Q: The target is a bacterial toxin of the RelE/ParE family, from a type II toxin-antitoxin system. Its sequence is: MYRIKIEKAATRVLKELSVAERVRIVQAIDGLKTNPHPHGAVKLSGGQGLYRLRSGDYRVIYRIENAELLVLVVKVGHRREVYR

The starting design is a 94-residue minibinder: SRFGGRPVTRADMAAGLAGIAREAEGFRARYPGFVADMREVIDEVRGALDDPARQDELKRKLDRMVEKYAPQNVILLLPIYKILDAIEAYQRSQ

Modelled complex:
Amino acid sequence: MYRIKIEKAATRVLKELSVAERVRIVQAIDGLKTNPHPHGAVKLSGGQGLYRLRSGDYRVIYRIENAELLVLVVKVGHRREVYR
Amino acid sequence: SRFGGRPVTRADMAAGLAGIAREAEGFRARYPGFVADMREVIDEVRGALDDPARQDELKRKLDRMVEKYAPQNVILLLPIYKILDAIEAYQRSQ
């Protein structure tokens, strides 16, 4: 089971979401503990080891540190504003 | 962004905080320290409804709780943010 860490910039976005959006996104992030490669998650180009998970109109950008069994959530943003 | 017009009464706050307390109790078996911290801060918010400076202090305490609990389990942040939302809505109604 992976541990989850969330960068401060991403937690600031969580604070600004509606209740329903926040619940969906937090539950999606929590699911990465048991499966860091859920259906619909994609690896982003650019060679940085980043993955994107969709949650409604929002995207969760994360990296997997397999040696530490860690998922690091680096960004949360609206799909229109998240750069791939 | 959201703008005024939603009154939040003391009764609304009492009901909201009670619901958040019930939600937090679901974590008692695995996160007893979190539940203790939530009970404490909810009691403090209940006692601060006539004290805006105290409300601001409690928002800062809740921000520190986000930092404390995010590494432990991200789902614990949900009830913390509900308290923050409730305080901010109450302040806008005053």

Where do they meet?

A: Binder helices 3 and 4 lie against a mostly helical face of the target. Binder V74, L78 and Y81 cover a patch that includes target I6, L14, V23, V26 and I29. Around it, binder D63, E67 and D85 form salt bridges with target K15, K8 and R22, respectively. Every structure and binding outcome here comes from computation rather than experiment.

Q: Call the best design so far the reference. Binder I75, in helix 4, grazes target V26 and Q27. Should I75L be avoided?

A: No, it boosts predicted binding and joins the reference. Leucine rests against target D30, probably because branching farther from the backbone suits that spot.

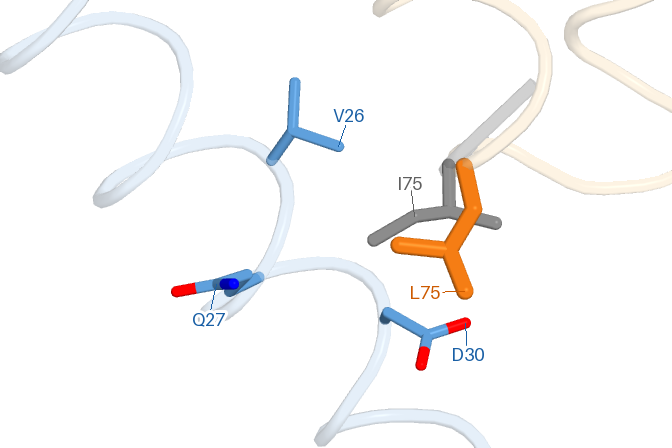
I75L with target V26, Q27 and D30, showing the old side chain in gray, the new one in orange and target residues in blue. Each close-up shows one of several predicted models, with close polar atoms joined by dashes; the text follows the consensus of the predictions, so the two can differ.

Q: With binder L75 against target D30, would L75S give a stronger or weaker binder?

A: Much weaker, by prediction. No reliable bound arrangement emerges, which suggests that serine is too small or too polar to replace leucine or isoleucine.

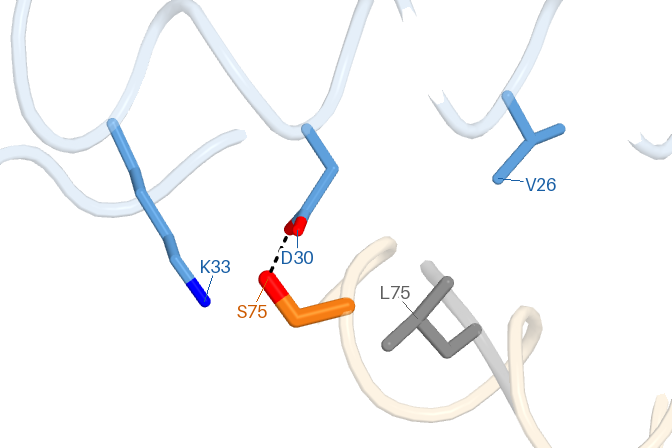
L75S with target V26, D30 and K33.

Q: Binder E88, in helix 4, has only slight contact with target K15. Does E88R hurt or help?

A: It helps in the model, and is carried forward. Arginine hydrogen-bonds to the backbone of target K15 and forms a salt bridge with E16. Reversing the charge likely turns that acidic neighbor into a partner.

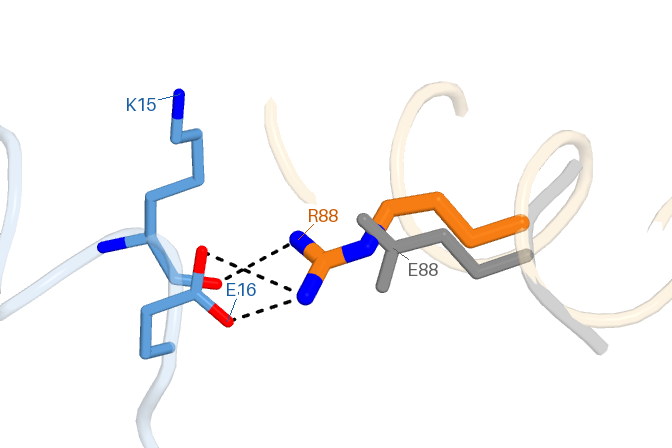
E88R with target K15 and E16.

Q: Binder Y81, in helix 4, hydrogen-bonds to the backbone of target T11 and lies against L14, K15 and R22. Is it correct that the Y81S mutant outperforms the reference?

A: Incorrect; it is predicted to fall far short. Serine touches and hydrogen-bonds to target R22, which binder L77 now also meets, but tyrosine's other contacts vanish and binder V66 leaves target T11. A hydroxyl apparently cannot do the job without the ring's bulk and reach.

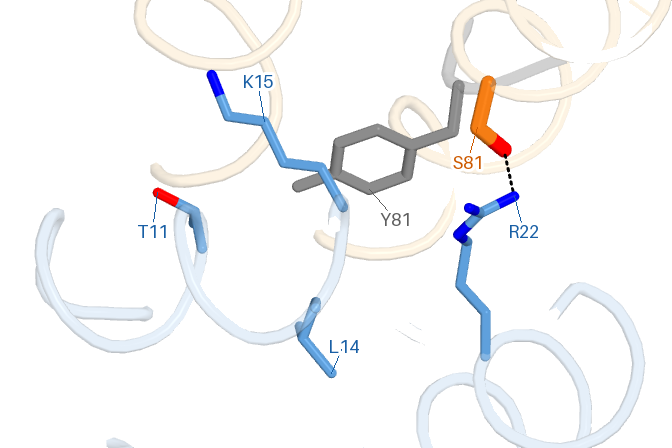
Y81S with target T11, L14, K15 and R22.

Q: Binder L78, also in helix 4, nestles against target R22, V23 and V26. Should L78E be avoided?

A: Yes, predicted binding drops sharply, and the binder cannot be placed with confidence. Burying a charge against two valines probably costs more than the nearby arginine could repay.

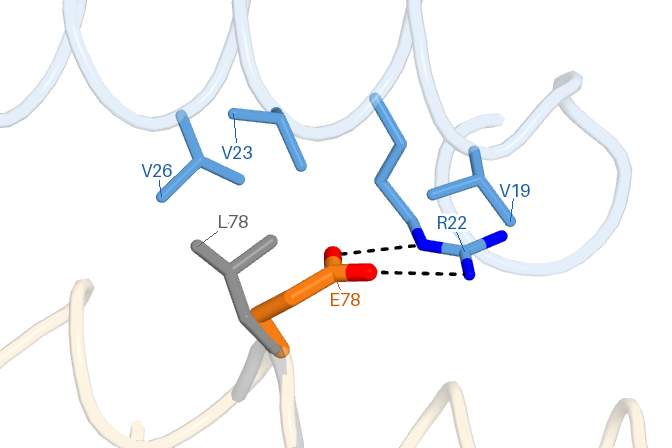
L78E with target V19, R22, V23 and V26.

Q: In the reference, binder loop residue N73 only brushes target D30 and K33. Would N73L make a stronger or weaker binder?

A: Weaker, as modelled. Leucine finds no consistent contact, and the binder sits differently on the target. Asparagine may help shape the loop, though the contacts alone don't explain the loss.

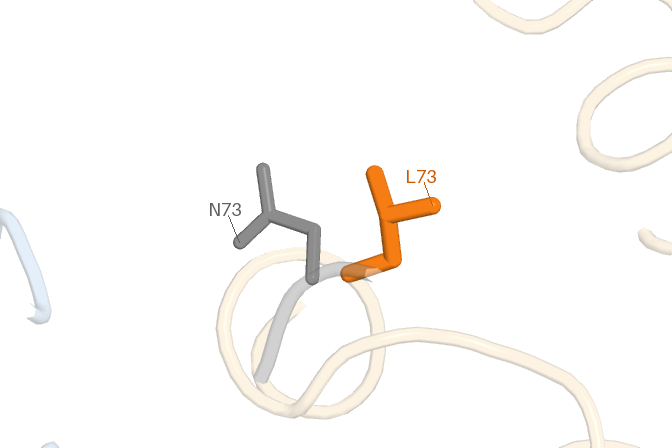
N73L, with the old binder laid onto the new pose and no target residue close enough to draw.

Q: Binder V74, in helix 4, sits among target I6, V26, I29 and D30. Say whether V74P hurts or helps.

A: It hurts predicted binding. Proline keeps target I29 and D30 but trades I6 and V26 for I4 and K33. Binder L75 picks up target Q27, while binder Y81 loses its hydrogen bond to target T11. The rigid ring may shift how the helix seats.

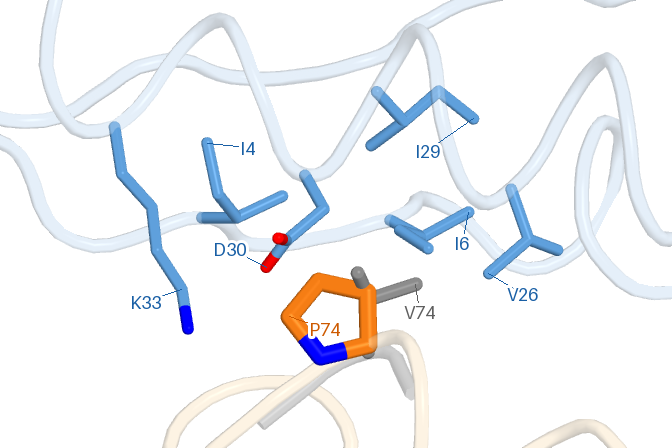
V74P with target I4, I6, V26, I29, D30 and K33.

Q: Back to binder Y81, which spans target T11, L14, K15 and R22. Is it correct that Y81R beats the reference?

A: Incorrect; its computed binding is far worse, with no dependable placement. Arginine is long, but its positive charge is probably unwelcome beside target K15 and R22.

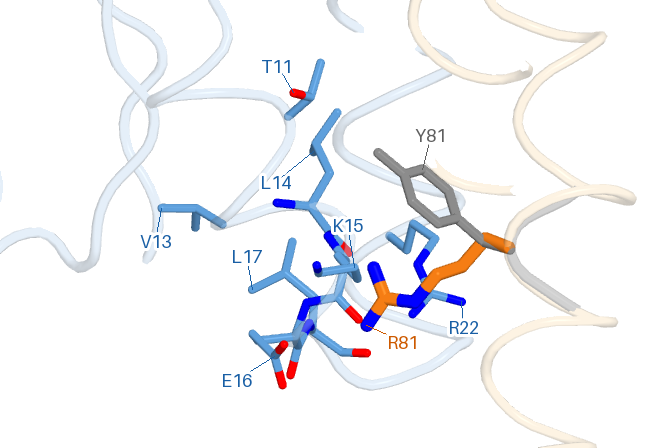
Y81R laid onto the earlier design's pose, with target residues including T11, L14, K15 and R22.

Q: Y81Q replaces that same tyrosine, with its hydrogen bond and packing, by a neutral amide. Should it be avoided?

A: Yes, modelled binding falls steeply. Glutamine still touches target K15 and R22 but misses T11 and L14. Binder V66, E67 and L84 also lose their respective contacts with target T11, K8 and K15. Taken with serine and arginine, this points to a need for tyrosine's shape, beyond any effect of charge.

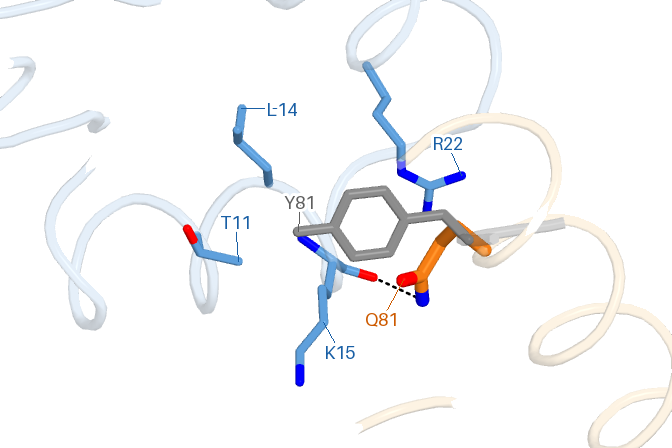
Y81Q with target T11, L14, K15 and R22.

Q: Binder D63, in helix 3, forms a salt bridge with target K15. Would you call the D63R mutant stronger or weaker?

A: Far weaker in the prediction, which yields no convincing complex. The likely cause is that an attraction becomes a repulsion between two positive charges.

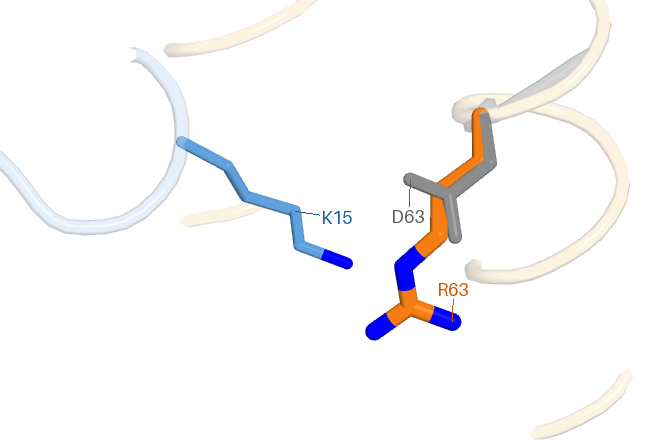
D63R laid onto the earlier design's pose, with target K15.

Q: Binder A70, in helix 3, hardly reaches target I4. Does A70G hurt or help?

A: It is predicted to hurt a great deal. Glycine keeps the faint contact with I4, but binder V66 leaves target T11 and binder E67 loses its salt bridge to target K8. Glycine's flexibility may loosen the helix that holds them.

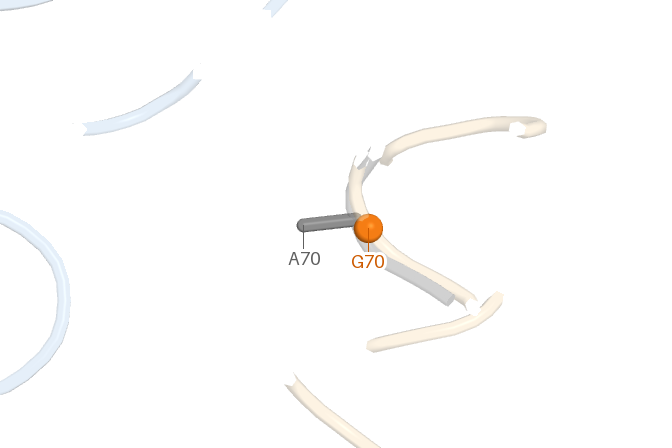
A70G, with no target residue close enough to draw.

Q: Next door, binder P71 also just skims target I4. Is it correct that P71Y outperforms the reference?

A: Incorrect; predicted performance is on par, so proline stays. Tyrosine leans on target K5, and binder E67 gains packing against target K8. These contacts may be too exposed to add much.

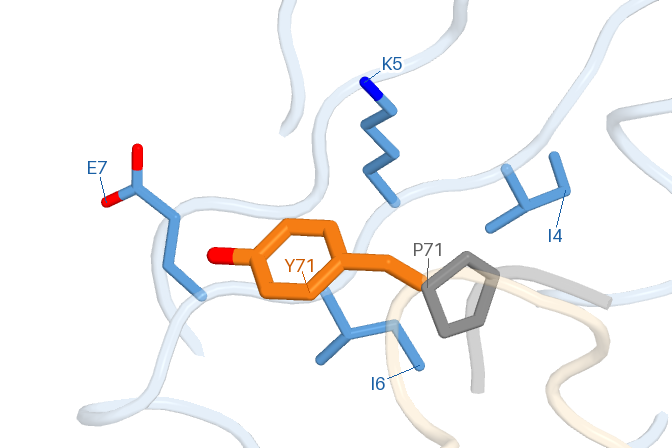
P71Y with target I4, K5, I6 and E7.

Q: Binder V74 still contacts target I6, V26, I29 and D30. Should V74Y be avoided?

A: Yes, expected binding drops heavily, and the binder's position becomes uncertain. Tyrosine is probably too large for the space valine fills.

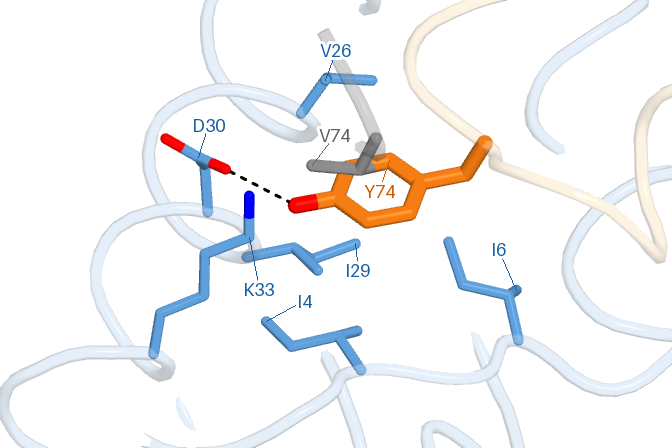
V74Y with target I4, I6, V26, I29, D30 and K33.

Q: Return to binder A70 and its slight contact with target I4. Would A70Q give a stronger or weaker binder?

A: Stronger, by prediction, so it joins I75L+E88R in the reference. Glutamine lies against target I6 and hydrogen-bonds to its backbone. Binder E67 exchanges its salt bridge with target K8 for packing there and a hydrogen bond to target T11. The longer side chain seems to anchor helix 3 to the target's strand.

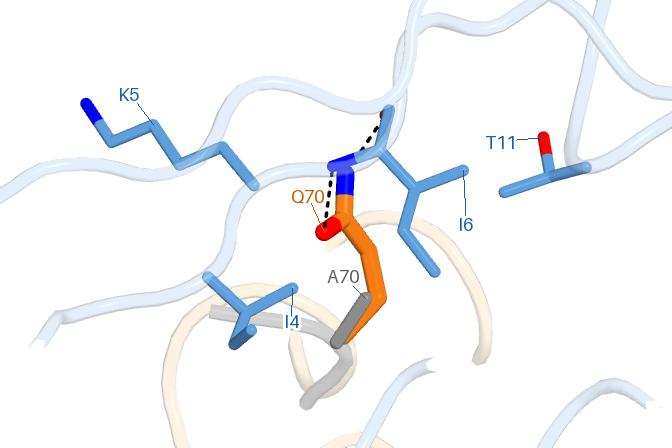
A70Q with target I4, K5, I6 and T11.

Q: Binder P71 now lightly touches target I4 and K5. Say whether P71V hurts or helps.

A: Neither, as modelled, and the reference stands. Valine only grazes target I4, and binder V74 loses contact with target I6. As with tyrosine, the side chain at 71 appears to matter little.

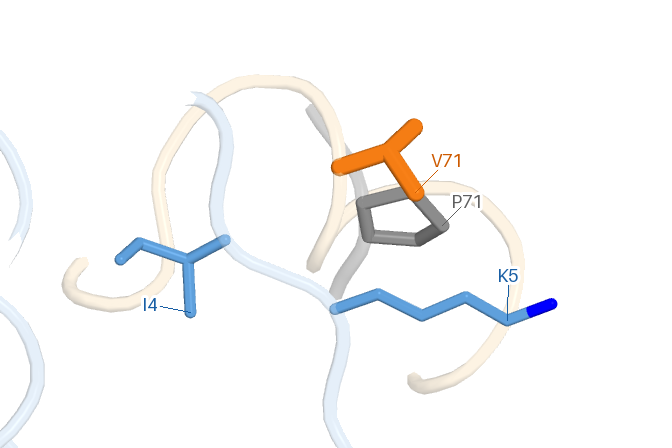
P71V with target I4 and K5.

Q: With Q70 in place, binder V74 contacts target I4, I6, V26, I29 and D30. Is it correct that V74Y outperforms this reference?

A: Incorrect; it is predicted to underperform by a wide margin. Tyrosine does find a place here, hydrogen-bonding to target D30 and exchanging I29 for K33. However, binder V66 and E67 lose their contacts with target T11, and E67 also leaves target K8. Making room for the ring probably pushes helix 3 away.

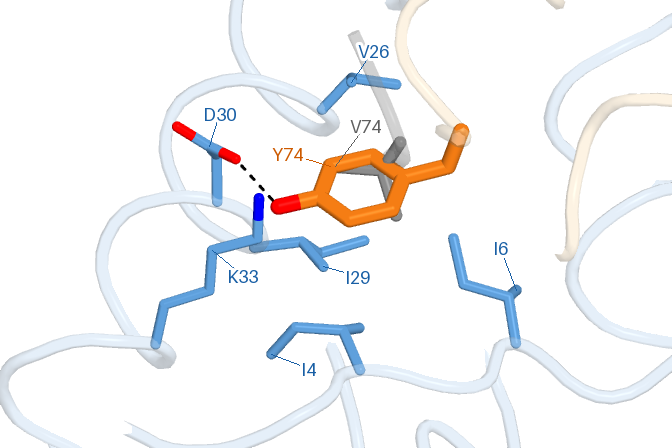
V74Y in the Q70 background, with target I4, I6, V26, I29, D30 and K33.

Q: Which design ranks highest overall?

A: The I75L+E88R+A70Q mutant, whose predicted binding is far better than the starting design's and whose interface is modelled with confidence. Its sequence is: SRFGGRPVTRADMAAGLAGIAREAEGFRARYPGFVADMREVIDEVRGALDDPARQDELKRKLDRMVEKYQPQNVLLLLPIYKILDAIRAYQRSQ

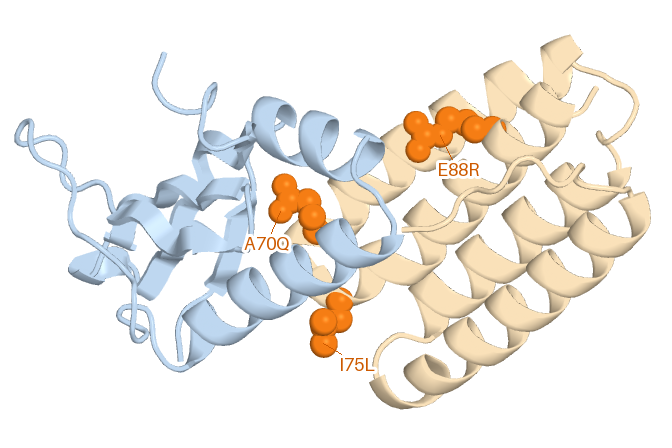
The whole final complex, with the target pale blue, the binder pale orange and the side chains of I75L+E88R+A70Q as orange spheres.

Q: What does this target want from a binder?

A: The predictions favor a closely fitted, mostly nonpolar face on binder helix 4: compact V74 against target I4, I6, V26 and I29, leucine at 75 against target D30, and leucine at 78 over target V23 and V26. At 81 they favor tyrosine, which both covers target L14, K15 and R22 and reaches the T11 backbone.

Around that core, they favor complementary polar groups. Binder D63 and D85 pair with target K15 and R22, binder R88 pairs with target E16 despite lying near R22, and binder Q70 hydrogen-bonds to the target's strand at I6. Binder V66 and E67 hold the region around target T11, and several poorly ranked mutants lose that hold. Position 71 tolerates tyrosine or valine without gain.

They disfavor serine at 75, a negative charge at 78, a positive charge at 63, glycine at 70, leucine at 73, proline or tyrosine at 74, and serine, glutamine or arginine in place of the ring at 81.